The target is a carrier domain-containing protein from the FCB group, possibly a single domain of it, and the binder is a nanobody. Every statement about binding is inferred from predicted structures, and nothing here has been measured.

Target sequence: MATGTWEKLRMLVSKQFSIHQRHIKPDTNIYADLGADELDILNLSIRVEETFNIHIPNEKLATLRGRAEGIVALIATLSCEQRPARTLGTLNSQGK

Starting nanobody: DVQLVESGGGSVQAGGSLRLSCAASGRISSFSVMAWFRQAPGKEREFVVAILLSRGKTSYADSVKGRFTISVDNAKDTVYLQMNSLKPEDTAVYYCAAMQSRPVTRSAFRYWGLGTQVTVSS

Modelled complex:
Amino acid sequence: MATGTWEKLRMLVSKQFSIHQRHIKPDTNIYADLGADELDILNLSIRVEETFNIHIPNEKLATLRGRAEGIVALIATLSCEQRPARTLGTLNSQGK
Amino acid sequence: DVQLVESGGGSVQAGGSLRLSCAASGRISSFSVMAWFRQAPGKEREFVVAILLSRGKTSYADSVKGRFTISVDNAKDTVYLQMNSLKPEDTAVYYCAAMQSRPVTRSAFRYWGLGTQVTVSS
């Protein structure tokens, strides 16, 4: 799990839900443990997108309702997929 | 001030469809989030769906997911709620709501329509 990504996510969750960071662990469930509602998930998605400069597709928003480590994994995946394309990078296997 | 006016409510048998409209008297681009809420007799007003206007991001209540779809026509400053596979438990007054601020919370919705009645008979 990327240390910088985890620490940033933990801070966002801490601020939004008014929970001390020490209580937010990789297995913390945003919905079940923190009592998030549908608007909280929407708000968290906005803050994650802004902080990590990614787009979270609507079909992946359910991940934000789950365990924090799953959210970190989603952020890492989207950050990799959505890195600005170069002619030689994402769709071209020549000379990476 | 911007006013929100709902229309499209009515009576339908279970399994039927209705499309609600929420027309804004001003530019919906001034809002950050628009949403539908509903209230059945004797119950608290409950969240149905919201859309973040800048990015089209949506969040649905579990009870309506897969059956209801929110959409936006920016040119007409109108938000729609397509309701399919309607059930008697969907019977309620449906309210359009909007907010201009962040963070996105239930208490931030300061603009409300007067509601439109939806009745689903078995």

Numbering runs sequentially along each chain and follows no antibody scheme. The starting design sits on a mostly helical face of the target. Binder Phe47, Val104 and Phe109 gather around target Leu39, while CDR2 lies across target Leu42, Ile46 and Leu61 and hydrogen-bonds to target Asn58. Salt bridges join binder Arg55 and Lys57 to target Glu49, binder Arg102 to target Glu50, and binder Asp62 to target Arg65.

Each design is built from, and compared with, the parent sequence, meaning the best one so far. All substitutions are in the binder.

## Design 1: A50V

Ala50 in CDR2 lightly contacts target Leu39 and Leu42. When it becomes valine, the predicted result is a large impairment of binding. No reliable complex emerges, which suggests that a branched side chain is hard to accommodate against these leucines.

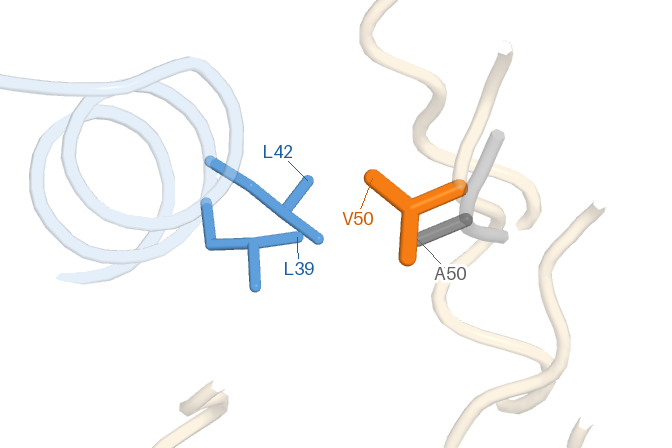
A50V beside target Leu39 and Leu42, with the old side chain in gray, the new one in orange and target residues in blue. Each close-up shows one of several predicted models, with close polar atoms joined by dashes; some don't hold up in repeat predictions, and the text doesn't count them.

## Design 2: K57Y and T58N

In CDR2, Lys57 packs against target Leu42, Ser45 and Leu61, pairs with Glu49 and hydrogen-bonds to the Ile56 backbone. Binder Thr58 bonds through its backbone to target Asn58. With both substituted, predicted binding goes down sharply.

Tyr57 packs broadly and hydrogen-bonds to target Glu49, His55 and Ile56, but cannot form the salt bridge. The backbone bonds from binder positions 56 and 58 to target Asn58 also disappear. Either loss could outweigh the new contacts.

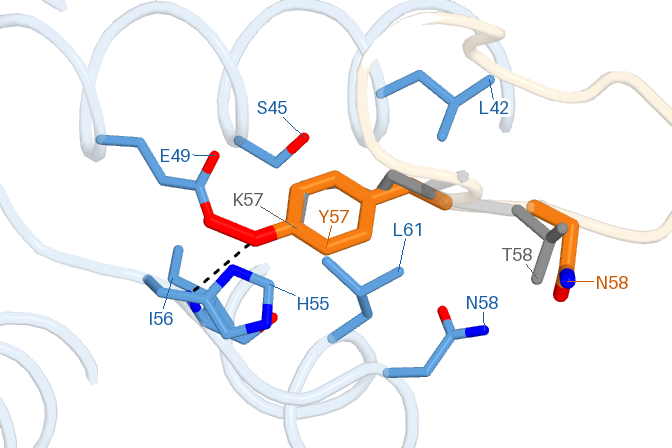
K57Y and T58N with target Leu42, Ser45, Glu49, His55, Ile56, Asn58 and Leu61.

## Design 3: R106E

Arg106 in CDR3 only grazes target Leu39. Where its charge is reversed, computed affinity slips. Glu106 has no consistent contact, and the binder adopts a different pose. Arginine may better suit this acid-rich face, although its slight contact does not explain the result.

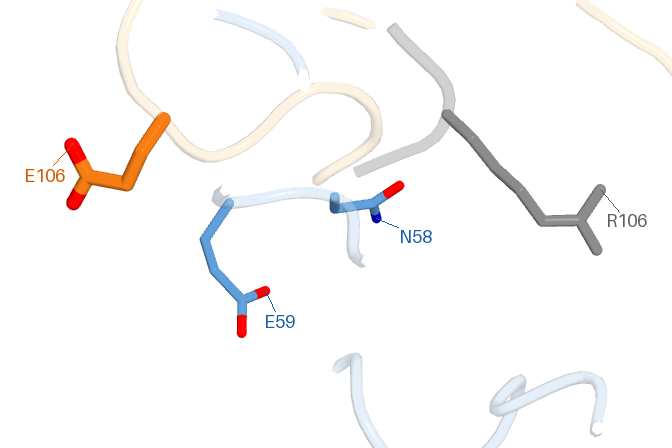
R106E near target Asn58 and Glu59, with the parent binder superposed on the new pose.

## Design 4: P103D and V104N

In CDR3, Pro103 brushes target Asn43 and Arg47, while Val104 packs against target Leu39 and Asn43 and makes a backbone hydrogen bond to the latter. Modelled binding after these substitutions moves far downward. The complex cannot be placed with confidence. Losing the nonpolar valine beside target Leu39 is a plausible cause, but the aspartate may contribute.

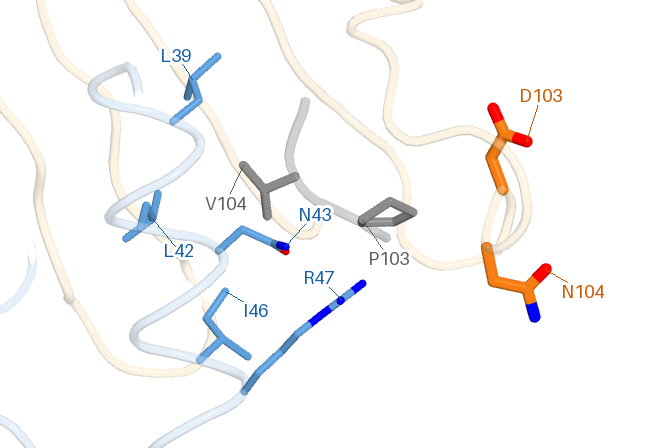
V104N and P103D superposed on the parent pose, with target Leu39, Leu42, Asn43, Ile46 and Arg47.

## Design 5: P103R

Pro103, at the fringe of target Asn43 and Arg47, is now substituted alone. After P103R, the binder is expected to show a gain in affinity, and this design becomes the parent sequence. Arg103 makes only light contact with target Gln16 and Asn43, too little to explain the gain. Added positive charge or a freer loop backbone may help.

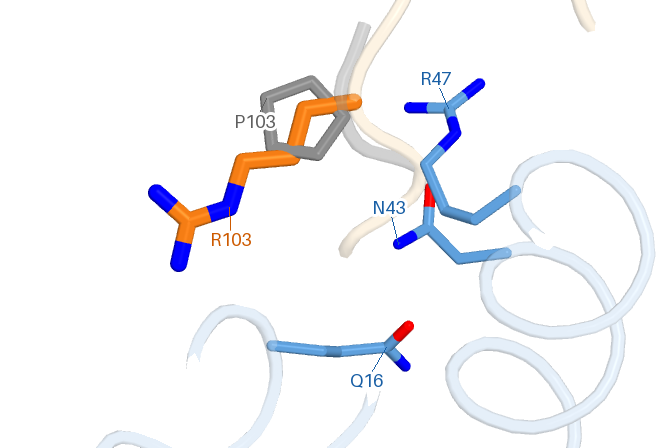
P103R with target Gln16, Asn43 and Arg47.

## Design 6: R102K and F109N

In CDR3, Arg102 pairs with target Glu50 while lying near the like-charged Arg47, and Phe109 packs against target Leu39. With both substituted, the predicted association seems to deteriorate severely. The pose changes, and neither new residue keeps a stable contact. Lysine conserves the charge, so the lost aromatic ring is the likelier cause, though this design does not separate them.

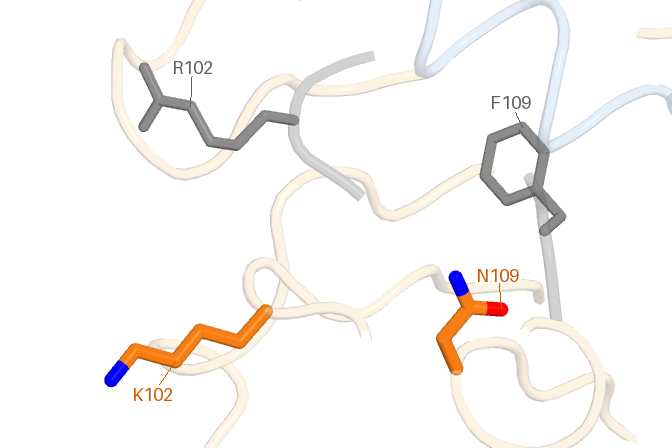
R102K and F109N, with the parent binder superposed on the new pose and no target residue near enough to draw.

## Design 7: A50V and K57A

Ala50 sits just against target Leu39 and Leu42, and Lys57 stretches across target Leu42, Ser45 and Leu61 to bond with Glu49 and Ile56. The binder is changed at both positions, and a large impairment is predicted.

Val50 does pack against the leucines here, but Ala57 is too short to replace the lysine's interactions. Hydrogen bonds from binder Thr58 and Ser59 are also lost, suggesting a disturbed CDR2. Since A50V is costly alone, the share due to K57A is unknown.

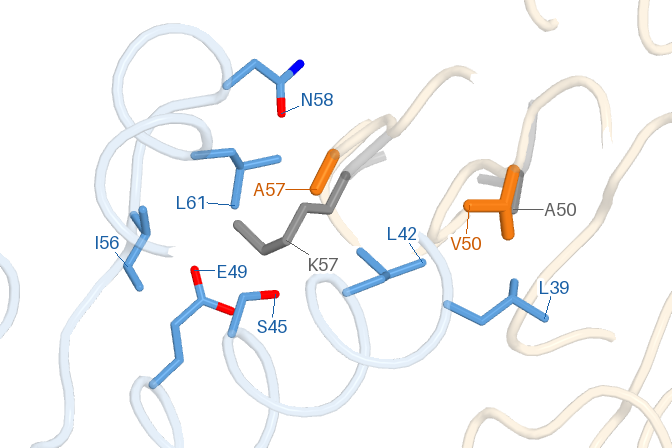
K57A and A50V with target Leu39, Leu42, Ser45, Glu49, Ile56, Asn58 and Leu61.

## Design 8: L52P and F109M

Leu52 in CDR2 rests on target Ile46, and Phe109 on target Leu39. If these become proline and methionine, computed binding goes down steeply. In the altered pose, Pro52 still reaches target Ile46, whereas Met109 has no lasting contact. Proline may distort CDR2, or a flexible methionine may be a poor stand-in for the ring.

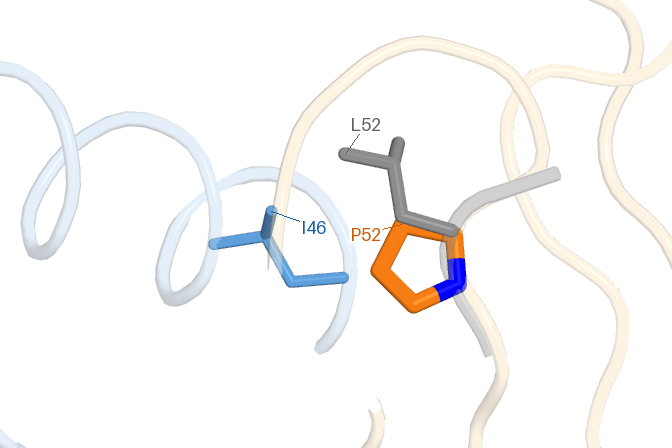
L52P beside target Ile46, with the parent binder superposed on the new pose.

## Design 9: R55N and R106L

In the present parent, Arg55 of CDR2 only skims target Glu49, Ile54 and His55, and Arg106 skims target Leu39. Where both are replaced, predicted affinity falls a long way. The binder reorients, leaving Asn55 without a regular partner and Leu106 against target Glu38 and Arg65. Removing positive charge may weaken attraction to the acidic surface, though the individual effects are unresolved.

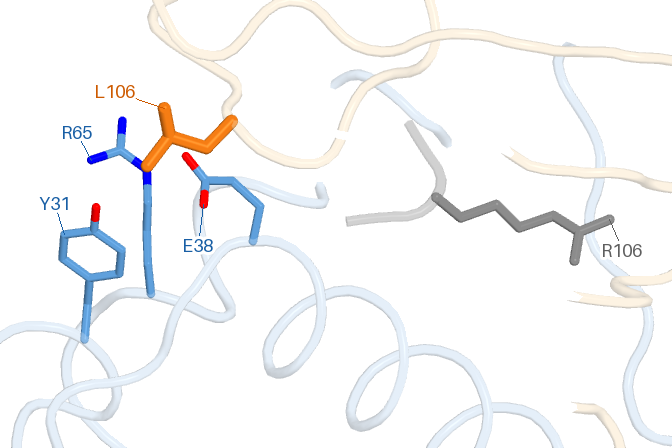
R106L with target Tyr31, Glu38 and Arg65, with the parent binder superposed on the new pose.

## Design 10: S59N

Ser59 in CDR2 packs against target Glu38 and hydrogen-bonds to its backbone. Modelled binding after S59N moves neither clearly up nor down, and the parent is retained. Asn59 keeps the bond but not the packing, and binder Thr58 adds a hydrogen bond to target Asn58. The two neutral polar side chains appear roughly interchangeable.

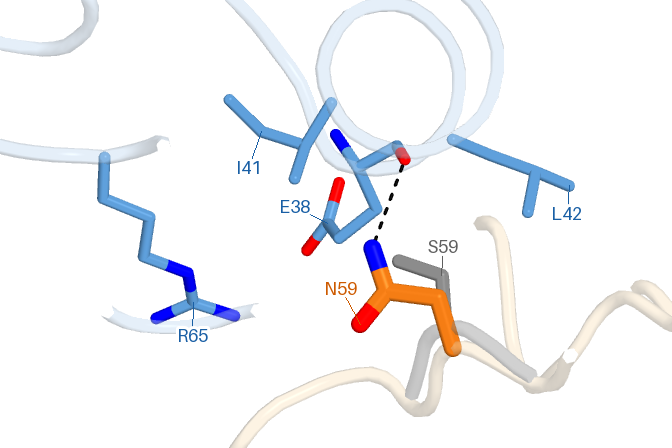
S59N with target Glu38, Ile41, Leu42 and Arg65.

## Design 11: M99L and V104E

Met99 in CDR3 has no persistent target contact, while Val104 lies against target Leu39 and Asn43. After these substitutions, the binder is expected to show a major loss in affinity. No dependable pose is found. A carboxylate probably fits badly in the valine's partly nonpolar site, although M99L could also affect the loop.

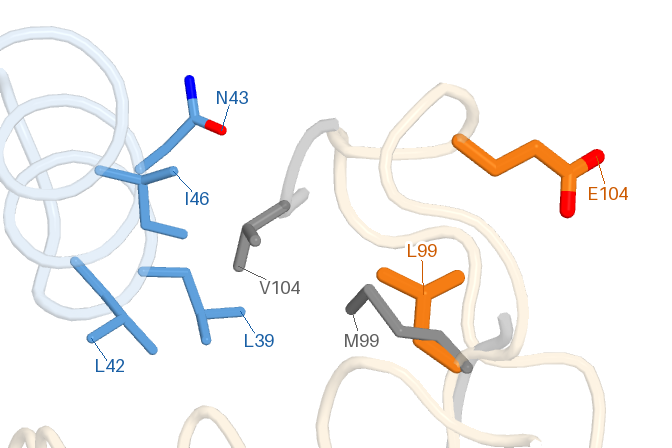
V104E and M99L superposed on the parent pose, with target Leu39, Leu42, Asn43 and Ile46.

## Design 12: G56D and R103L

Gly56 in CDR2 makes a backbone hydrogen bond to target Asn58, and Arg103 lightly touches target Gln16 and Asn43. With both substituted, the predicted association seems to hold, and the parent is unchanged.

Asp56 preserves the backbone bond, and Leu103 grazes target Asn43. Binder Arg55 gains a salt bridge to target Glu50, and binder Leu52 takes over from Lys57 against target Leu42. Unless the substitutions offset each other, position 103 may benefit more from losing proline than from gaining charge.

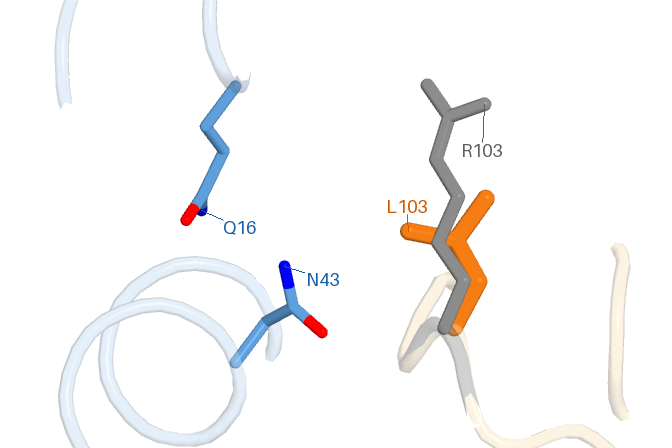
R103L with target Gln16 and Asn43.

## Design 13: S59D

Ser59, which bonds to the backbone of target Glu38, is changed to aspartate. What follows in the prediction is a large impairment. Asp59 forms a salt bridge with target Arg65, but loses the backbone bond and presses against Glu38. Because the similarly sized asparagine is tolerated, repulsion between the carboxylates is a likely explanation.

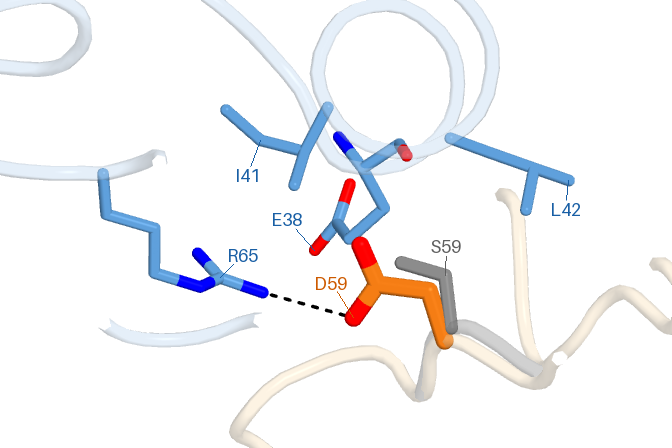
S59D with target Glu38, Ile41, Leu42 and Arg65.

## Design 14: L52F and S59I

Leu52 packs against target Ile46, and Ser59 contacts target Glu38. If both become larger nonpolar residues, predicted binding goes up, and this design becomes the parent sequence.

Phe52 stays on target Ile46, while Ile59 gives up the hydrogen bond and packs against target Glu38, Ile41 and Leu42. Binder Arg55 gains a salt bridge to target Glu50 and Thr58 a hydrogen bond to target Asn58, although Lys57 loses its packing against target Ser45. Better burial of the helix's nonpolar face may explain the gain, which belongs to the pair.

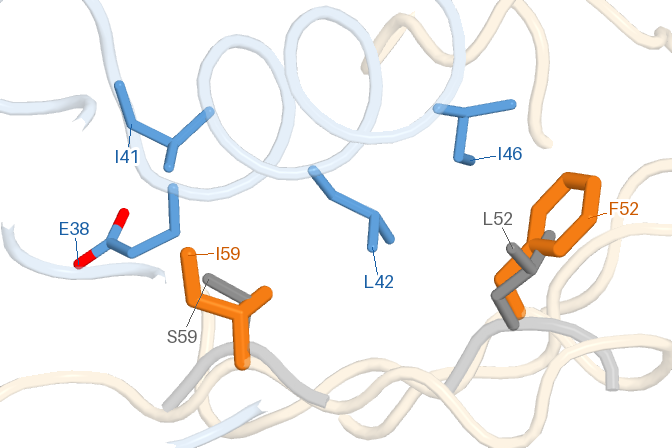
S59I and L52F with target Glu38, Ile41, Leu42 and Ile46.

## Design 15: I59K and T105Y

Ile59 covers target Glu38, Ile41 and Leu42, while Thr105 in CDR3 just reaches target Leu39. Where both are substituted, computed affinity drops sharply. The complex has no well-defined arrangement. Lysine might seem a match for target Glu38, but it would also bring charge near nonpolar residues and target Arg65. The bulky tyrosine could equally be responsible.

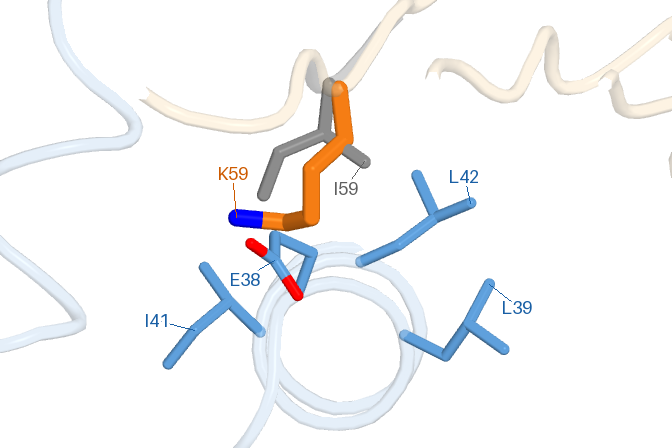
I59K superposed on the parent pose, with target Glu38, Leu39, Ile41 and Leu42.

## Design 16: R102D

Arg102 pairs with target Glu50 and makes a backbone hydrogen bond to target Arg47, whose positive charge is close by. Modelled binding after R102D stays about level, so the parent is kept. Asp102 retains the backbone bond, and binder Lys57 regains target Ser45. Losing the salt bridge may be balanced by relief of the repulsion.

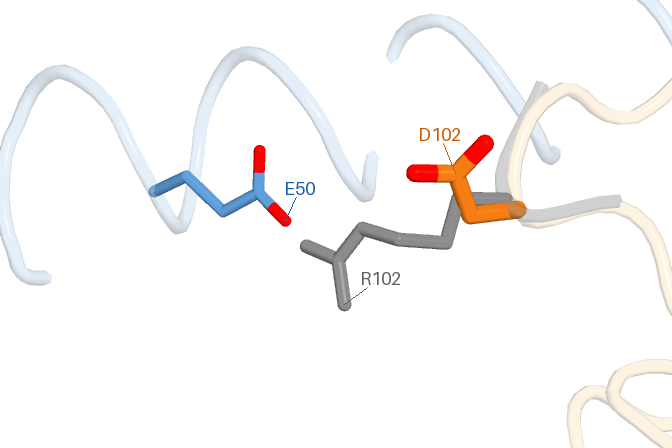
R102D beside target Glu50.

## Design 17: V33W

Val33 in CDR1 makes no sustained contact with the target. After V33W, the binder is expected to show a large loss in affinity. No credible pose is obtained, so contacts cannot give the reason. Tryptophan may crowd the neighbouring loops or the target helix.

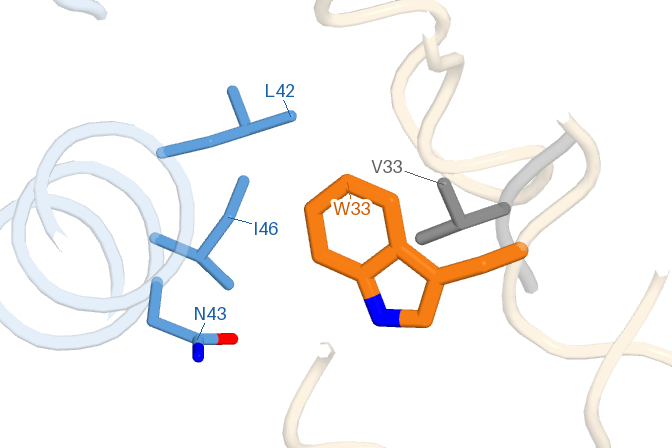
V33W with target Leu42, Asn43 and Ile46.

## Design 18: A50I

Ala50 remains in light contact with target Leu39 and Leu42. With isoleucine in its place, the predicted association seems to deteriorate greatly. Ile50 packs against both leucines, but binder Phe47 loses target Leu39, Ile59 loses target Ile41, and Arg55 loses its salt bridge to target Glu50. Together with the valine results, this suggests that extra bulk wedges the surfaces apart.

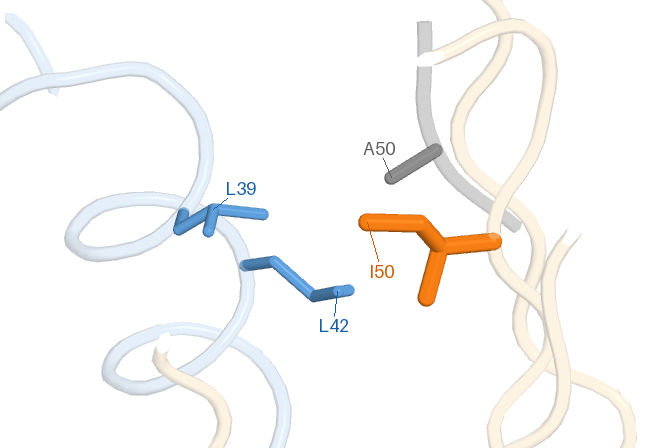
A50I with target Leu39 and Leu42.

## The final design and what the target favors

The best sequence is design 14, which carries L52F, S59I and P103R. It is predicted to bind far better than the starting design, with a confidently modelled interface in which Arg103 hydrogen-bonds to the backbone of target Gln16.

Final nanobody: DVQLVESGGGSVQAGGSLRLSCAASGRISSFSVMAWFRQAPGKEREFVVAIFLSRGKTIYADSVKGRFTISVDNAKDTVYLQMNSLKPEDTAVYYCAAMQSRRVTRSAFRYWGLGTQVTVSS

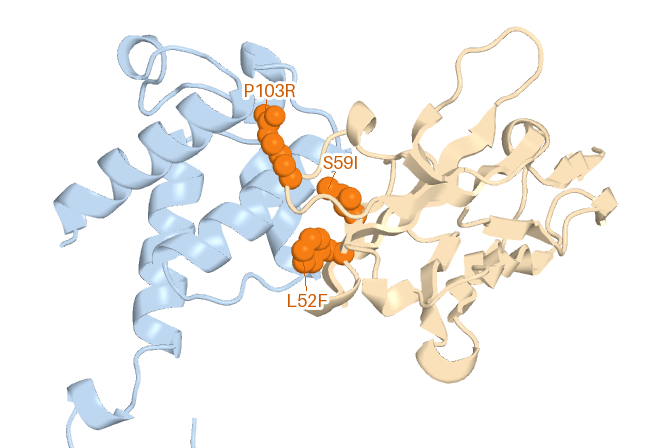
The final complex, with the target in pale blue, the binder in pale orange and the side chains that differ from the start as orange spheres.

The predictions favor close nonpolar coverage of target Leu39, Ile41, Leu42 and Ile46. Binder Phe47, Val104 and Phe109 surround the first, and Ile59 and Phe52, favored as a pair, cover the rest. Position 50 does best staying small, as alanine.

Around this core, the favored binder keeps Lys57 and Arg55 facing target Glu49 and Glu50, Thr58 bonded to target Asn58, and Asp62 paired with target Arg65. Arginine is preferred to proline at binder position 103 and to glutamate at 106, while position 102 accepts either charge.

The predictions argue against branched residues at binder position 50, tryptophan at 33 and aspartate at 59. Replacing Lys57, Val104 or Phe109 also looks unfavorable, though each is changed only alongside another substitution. A new contact seems to help only when the surrounding packing and hydrogen bonds largely survive it.